The binder, a nanobody, covers a mostly helical patch and its neighbouring loops on a response regulator from a Bacteroidota bacterium. All structures and outcomes here come from computational prediction, and real binding may differ.

Target: MKHKLVLLVDDDADNNFVNAWILKKEFAEEVEAKQSAQEAIEYLRQRSNLRLELPSVIFLDIRMPIMDGFAFLDEFEKLSSHVKENCKIVMLSSSFDKSDYNRAMDNSHVVKYINKPLTPEALNDIK

Starting binder: QVQLVESGGGLVQAGDSLRLSCAASGRTDSILLMGWFRQAPGKERERVASILVSTGSTDYADSVKGRFTISRDNAKRTLYLQMNTLKPEDTAVYYCAAYSSDSKRYWGQGTQVTVSS

In silico complex, binder last:
């Protein structure tokens, strides 16, 4: 069973293009992509305010300019309980970093840490 | 382990067309996506167009939609960028790029496109 809507957040348009294609094939009916953490936060706020469908999973790149993935998590905590209860976060990395892994998995909203690009195998255990 | 060589750049007039080519060699079996970037003097390198190797699906920057077409010839391992209705603001060094399954991006050396008014 596919998710209805997921969100990709990555400053690299080609990462978003590749990963959106993989996600549409294997995981979700619709994929929304944003190239900055701030655009993604505003997207979530607007969808909640307009009572529109929220992404059930957010695929969040760690390394982004200006506002990185961890800063996104800080801003996400300030969003409504409706958003926080309905959106799970998966952190994305171009290479494994143990410090980043530990920091990501300490956040209660983060359910998984995955290397890019996405693979069907990496997606299997995300409900 | 991927080598990319661009060709086809030059000096043209506004409104003209130009076709860029990129020959790929080496370990090309791991490439997920190919594309074109450009860098104008004093500006950051920007993405122009991309094509998925497996499906042929394409994506374009807003500034070039409707004017530029990316395509690929699998038999020749060649990527193309057809640039129509060129404007002075399209003046840049154009780079061929390949994005591999290991998340590394490979670059060509670039080809200059200059569009005079």
């Amino acid at each position: 069973m596919k998710h209805k809507l997921v969100l990709l957040v990555d400053d690299d348009a080609d990462n978003n293009f590749v990963n959106a294609w993989i996600l549409k094939k294997e995981f979700a009916e619709e994929v929304e992509a944003k190239q900055s953490a701030q655009e993604a936060i505003e997207y979530l706020r607007q969808r909640s305010n307009l009572r529109l469908e929220l992404p059930s999973v957010i695929f969040l790149d760690i390394r982004m300019p200006i506002m990185d993935g961890f800063a996104f998590l800080d801003e996400f905590e300030k969003l409504s309980s409706h958003v926080k209860e309905n959106c799970k976060i998966v952190m994305l990395s171009s290479s494994f970093d143990k410090s980043d892994y530990n920091r990501a998995m300490d956040n209660s909203h983060v359910v998984k840490y995955i290397n890019k690009p996405l693979t069907p195998e990496a997606l299997n255990d995300i409900k | 382990q991927v080598q990319l060589v661009e060709s086809g750049g030059g000096l043209v007039q506004a409104g003209d067309s130009l076709r860029l080519s990129c020959a790929a060699s080496g370990r090309t079996d791991s490439i997920l996506l190919m594309g074109w970037f450009r860098q104008a003097p004093g500006k950051e390198r920007e993405r122009v167009a991309s094509i998925l190797v497996s499906t042929g699906s394409t994506d374009y920057a807003d500034s070039v939609k409707g004017r530029f077409t990316i395509s690929r010839d699998n038999a020749k391992r060649t990527l193309y960028l057809q640039m129509n209705t060129l404007k002075p603001e399209d003046t840049a060094v154009y780079y061929c790029a390949a994005y591999s399954s290991d998340s590394k991006r490979y670059w060509g050396q670039g080809t200059q496109v200059t569009v005079s008014s």

Numbering is sequential along each chain, with no antibody scheme applied, and every mutation is in the binder. At the start, the binder's Leu33, Ser50, Leu52, Thr55 and Asp59 lie along the target's helix, covering Asp14, Phe17, Val18 and Trp21. Framework Arg47 and CDR3 Arg105 pair with the target's aspartates. This design is the current lead until a mutant displaces it.

## An acid at 103

What does S103D do in CDR3? Predicted binding is about the same, so the lead stays. Ser103 hydrogen-bonds to the backbone of the target's Lys116, whereas aspartate rests against that lysine and bonds to the target's Ser94. The exchange appears to be an even one.

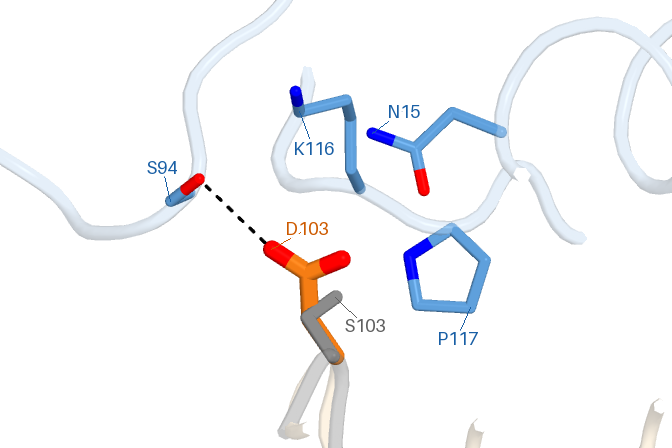
S103D near the target's Asn15, Ser94, Lys116 and Pro117, with the old side chain gray, the new one orange and target residues blue. Only one of the repeated predictions is pictured each time, with dashes for its possible hydrogen bonds; the text goes by what most predictions agree on, which may be fewer bonds.

## Positions 55 and 57

How does CDR2 take T55D+S57L? This mutant is predicted to bind better and becomes the current lead. Thr55 simply lies against the target's Trp21, but Asp55 hydrogen-bonds to it, and a carboxylate suits the NH of an indole ring. Ser57 grazes the target's Phe17, and Leu57 grazes both rings. The binder's Leu52 loses touch with Val18. The new bond is a plausible cause, though the paired mutations share the credit.

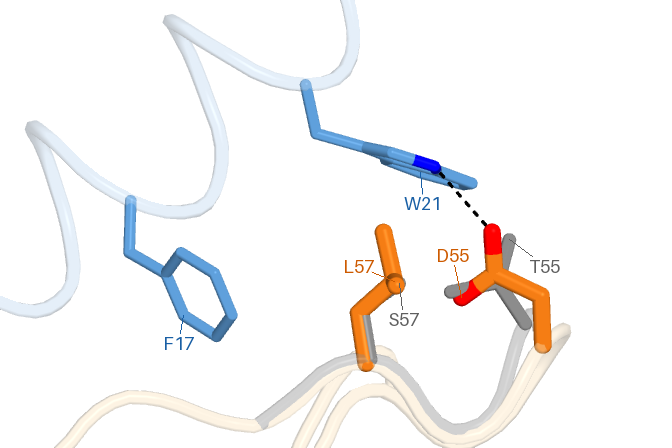
T55D+S57L beside the target's Phe17 and Trp21.

## Serine at 32

Can CDR1 accept L32S? The mutant is expected to be a weaker binder and is set aside. In the current lead, Leu32 only brushes the target's Val18, and serine makes no lasting contact. Even marginal nonpolar cover may be useful, or leucine may help shape the loop.

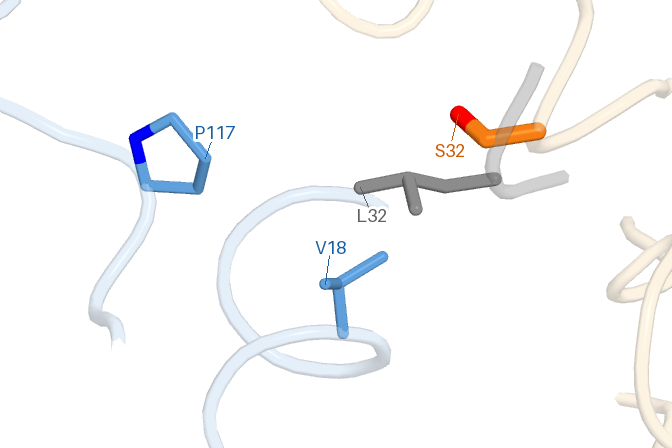
L32S with the target's Val18 and Pro117.

## Leucine at 55

What happens with D55L? It is predicted to bind much worse, so Asp55 stays. Leucine lies against the target's Trp21 but cannot hydrogen-bond to it, and the binder's Ser54 loses its contact with the ring. Threonine also offered only packing, which suggests that the polar bond is what matters here.

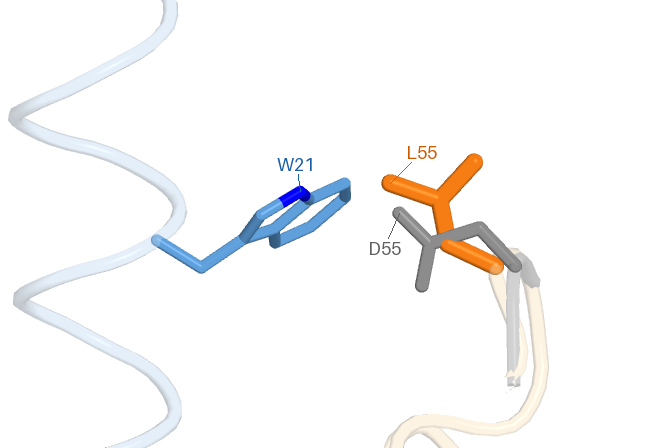
D55L beside the target's Trp21.

## Arginine at 99

And Y99R, in CDR3? We get a stronger predicted binder, which takes over as the current lead. Arginine keeps tyrosine's hydrogen bond to the target's Asn15 and gives up its contact with Val18. The binder's Leu32 now settles against Val18 and Trp21, while Ser54 eases off Trp21 and Arg105 loses its salt bridge to Asp14. Positive charge may suit the nearby target residues Asp12 and Asp14, although Arg99 forms no salt bridge with either.

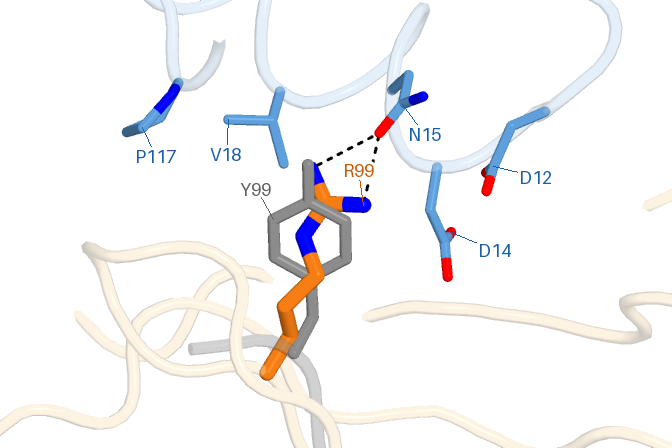
Y99R among the target's Asp12, Asp14, Asn15, Val18 and Pro117.

## Glutamate at 59

Does one extra methylene matter in D59E, in CDR2? It does: the mutant is predicted to bind worse and is dropped. Both acids lie against the target's Phe17, and the binder's Arg105 even regains its salt bridge to Asp14. The contacts do not explain the loss, though the longer chain may fit less comfortably.

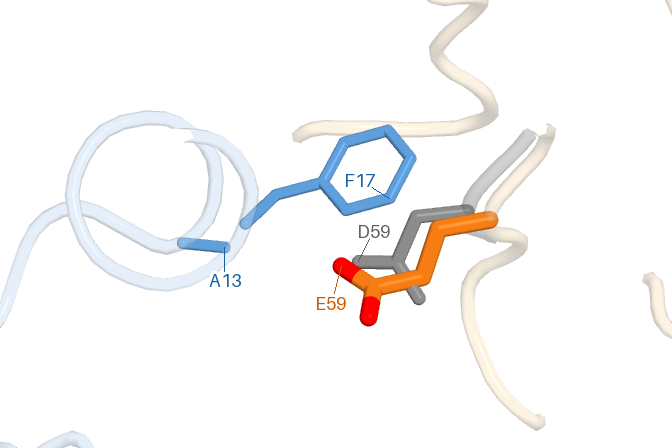
D59E with the target's Ala13 and Phe17.

## Asparagine at 54

What about S54N, also in CDR2? The prediction hardly moves, and the lead is unchanged. Ser54 only skims the target's Trp21, and asparagine has no steady partner, so there seems little to lose.

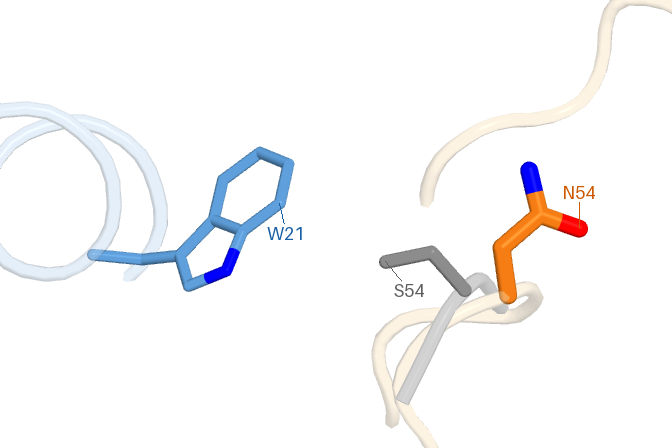
S54N near the target's Trp21.

## Valine at 99

How does R99V fare? A much weaker binder is expected, so Arg99 remains. Valine loses the hydrogen bond to the target's Asn15 and makes no steady contact, while the binder's Leu32 comes away from Val18 and Trp21. The returning Arg105 salt bridge to Asp14 does not compensate. Tyrosine and arginine both reach Asn15 with a polar tip, which is probably what this position needs.

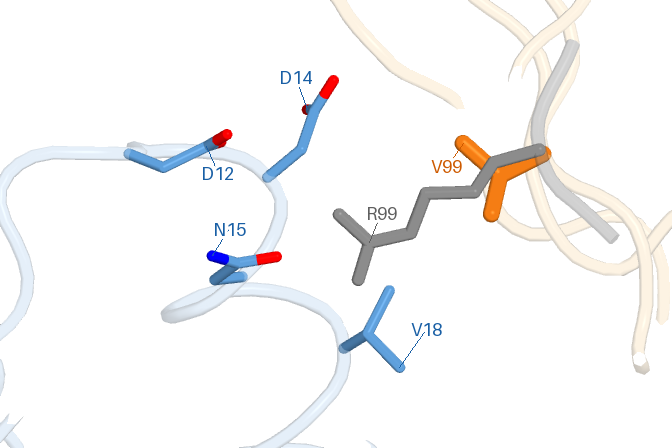
R99V with the target's Asp12, Asp14, Asn15 and Val18.

## Position 55 revisited

Does D55L behave differently now that Arg99 is present? Again it is predicted to bind far worse and is discarded. Nonpolar contact replaces the hydrogen bond to the target's Trp21, and this time the binder's Leu32 loses the ring. Seeing this in both backgrounds strengthens the case for aspartate.

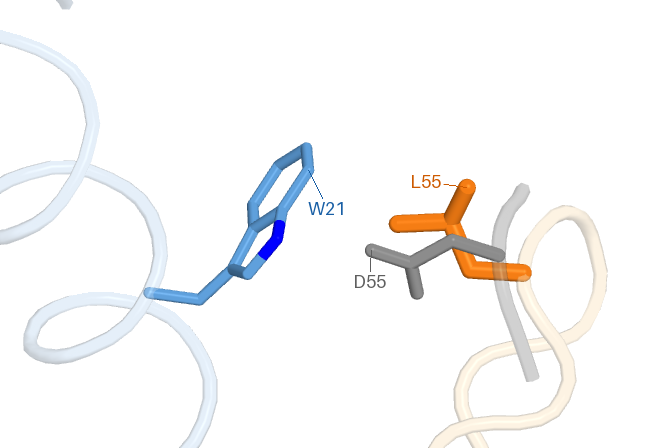
D55L against the target's Trp21.

## Tryptophan at 59

What if we make D59W? This mutant is expected to be a far weaker binder and is not kept. Aspartate sits against the target's Phe17, but with tryptophan no reliable bound arrangement emerges, so its contacts cannot be read. Crowding is a reasonable guess, given the result with glutamate.

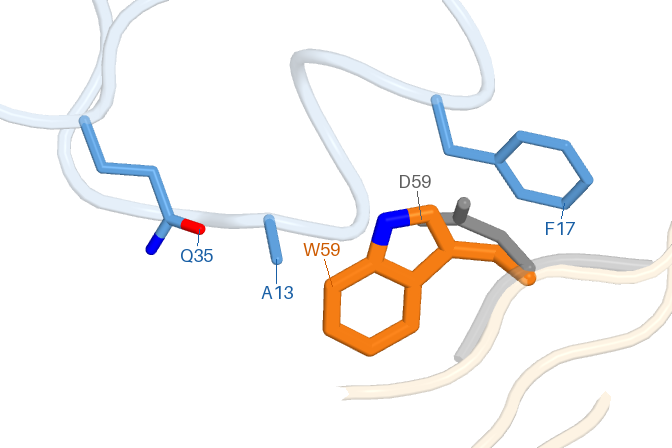
D59W laid onto the earlier design's pose, with the target's Ala13, Phe17 and Gln35.

## Positions 54 and 59

Where does S54K+D59E take us? The pair is predicted to bind worse, and the lead stands. Lys54 loses serine's faint touch on the target's Trp21, while Glu59 lies against Phe17 as aspartate does. D59E alone was already unfavorable, so the lysine need not be to blame.

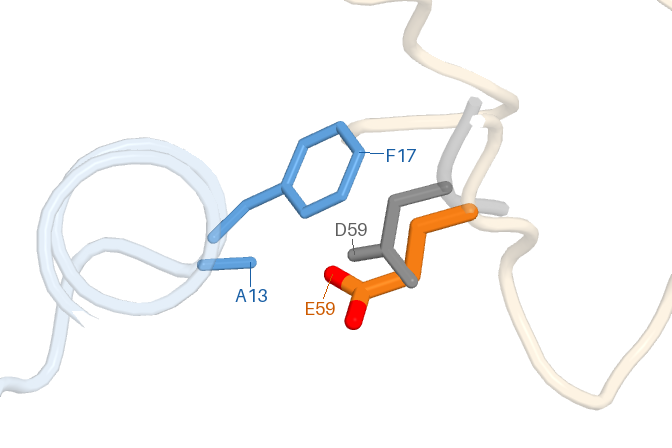
The D59E mutation of this pair, with the target's Ala13 and Phe17.

## Isoleucine at 33

Are the isomers interchangeable in L33I, in CDR1? Apparently not, since the mutant is expected to be a weaker binder, and Leu33 stays. Leucine spans the target's Asp14, Phe17 and Val18, whereas isoleucine misses Val18. Branching closer to the backbone probably costs it that reach.

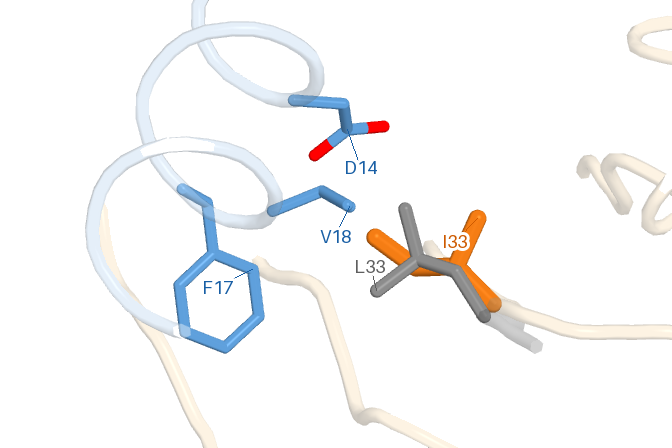
L33I against the target's Asp14, Phe17 and Val18.

## Positions 52 and 58

What comes of L52V+T58R in CDR2? It is predicted to bind much worse and goes no further. Valine touches the target's Phe17 and Trp21 as leucine does, and position 58 only grazes Phe17 with either residue. The binder's Leu57 gains contact with Phe17, while Leu32 loses Val18. Valine may fill the space poorly, but we cannot separate its effect from the arginine's.

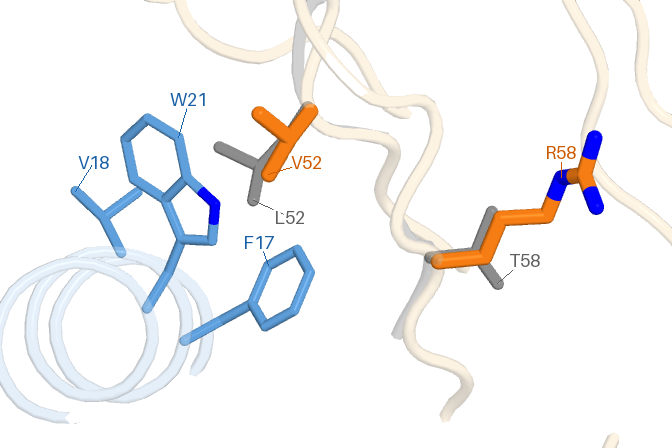
L52V+T58R with the target's Phe17, Val18 and Trp21.

## Positions 33 and 52

How about L33Y+L52I, spanning CDR1 and CDR2? We expect a much weaker binder, and the lead holds. The original leucines together cover the target's Asp14, Phe17, Val18 and Trp21, but the mutant has no trustworthy placement on the target. This pair alone cannot tell us which mutation is responsible.

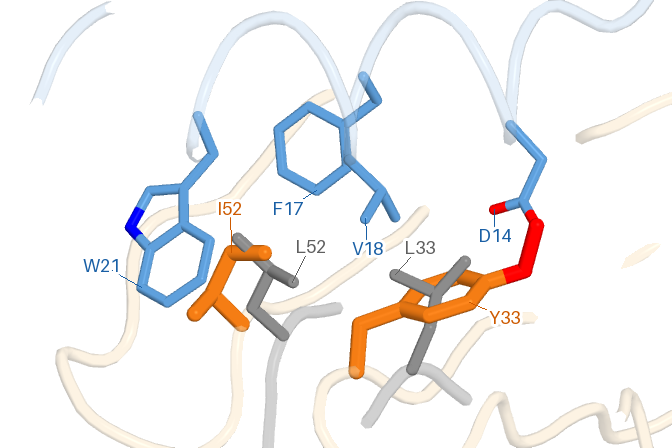
L33Y+L52I with the target's Asp14, Phe17, Val18 and Trp21.

## Isoleucine at 52

What does L52I do by itself? It is predicted to bind better and becomes the current lead. Isoleucine keeps leucine's contacts with the target's Phe17 and Trp21, and the binder's Leu57 now rests on Phe17. Isoleucine may fit these rings better while retaining bulk that valine lacks. The result also points to Tyr33, perhaps too large for its place, as the trouble in the previous pair.

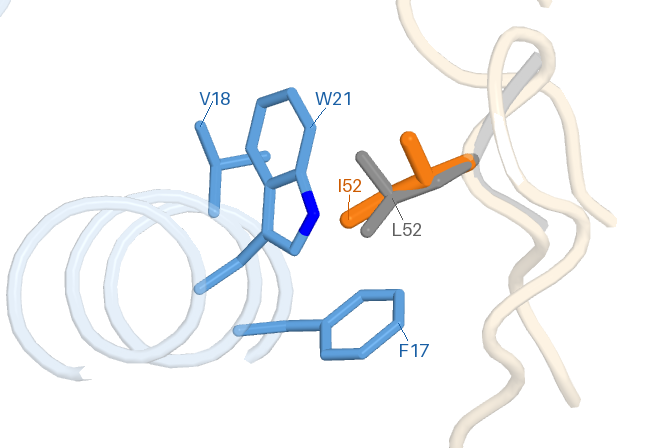
L52I beside the target's Phe17, Val18 and Trp21.

## Serine at 59

Does removing a charge with D59S matter? Predicted binding is essentially level, so Asp59 is retained. Serine still touches the target's Phe17, and the binder's Arg47 shifts its packing from Ala13 to Asp14. Taken with glutamate and tryptophan, this suggests that small size counts for more here than charge.

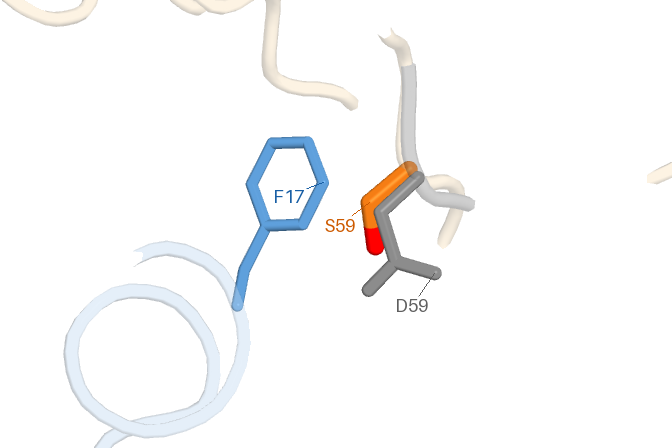
D59S beside the target's Phe17.

## Glutamine at 103

What does S103Q bring to CDR3? The mutant is expected to bind about as well, and the lead stays. Ser103 has no steady target contact in the current lead, while glutamine reaches the target's Pro117. As with aspartate, a new contact at this edge seems to count for little.

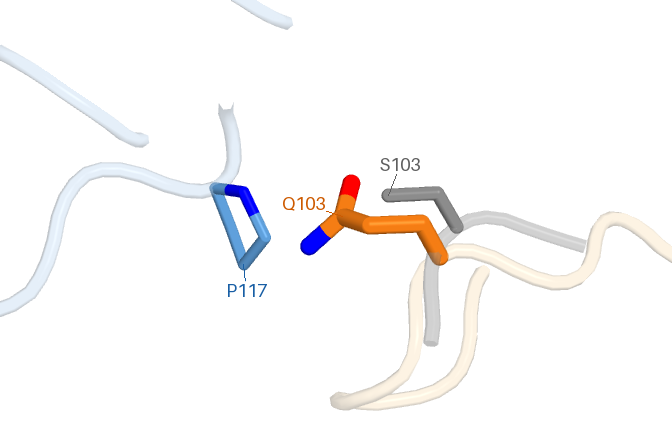
S103Q beside the target's Pro117.

## Positions 57 and 101

And L57S+S101T, in CDR2 and CDR3? No real change in binding is predicted, and neither mutation is adopted. Ser57 still meets the target's Phe17, Thr101 loses serine's light touch on Pro117, and the binder's Asp55 adds packing against Trp21. Unless the two effects cancel, leucine is dispensable at 57, which would favor Asp55 as the source of the earlier paired gain.

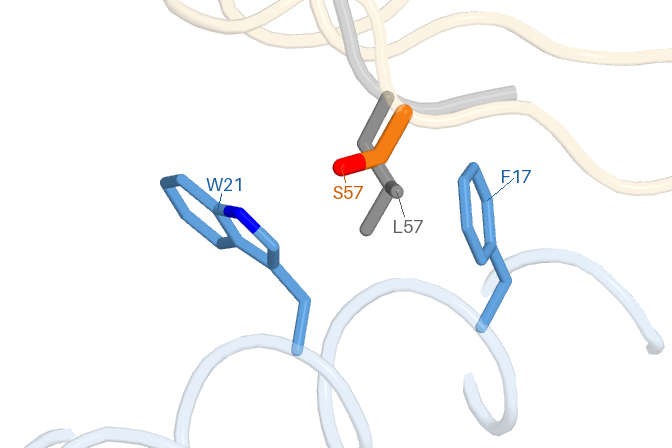
The L57S mutation of this pair, with the target's Phe17 and Trp21.

## What this target wants

The best design carries L52I+T55D+S57L+Y99R. It is predicted to bind far better than the starting nanobody, and its interface is modelled with confidence.

Final binder: QVQLVESGGGLVQAGDSLRLSCAASGRTDSILLMGWFRQAPGKERERVASIIVSDGLTDYADSVKGRFTISRDNAKRTLYLQMNTLKPEDTAVYYCAARSSDSKRYWGQGTQVTVSS

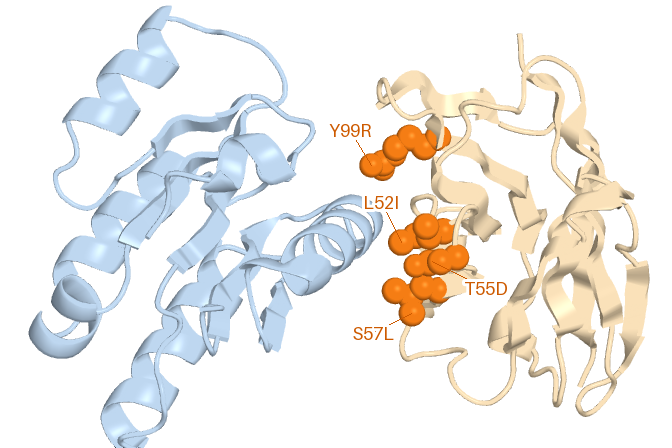
The whole final complex, with the target pale blue, the binder pale orange and side chains that differ from the start as orange spheres.

The predictions favor well-fitted aliphatic side chains over the target's Phe17, Val18 and Trp21: leucine at binder positions 32 and 33, and isoleucine at 52. Around these, they favor aspartate at 55 to hydrogen-bond with Trp21, and a long polar residue at 99 to reach Asn15, with arginine the best of those tried. Position 59, beside Phe17, does best when small. The binder's Arg47 and Ser50 engage Asp14, and Arg105 pairs with Asp12, though none of these binder residues was mutated.

Binder positions 54 and 103, and probably 57 and 101, appear more forgiving. The predictions argue against leucine at 55, valine at 99, serine at 32, larger residues at 59, and isoleucine or probably tyrosine at 33. They also disfavor L52V+T58R, although neither mutation was tried alone.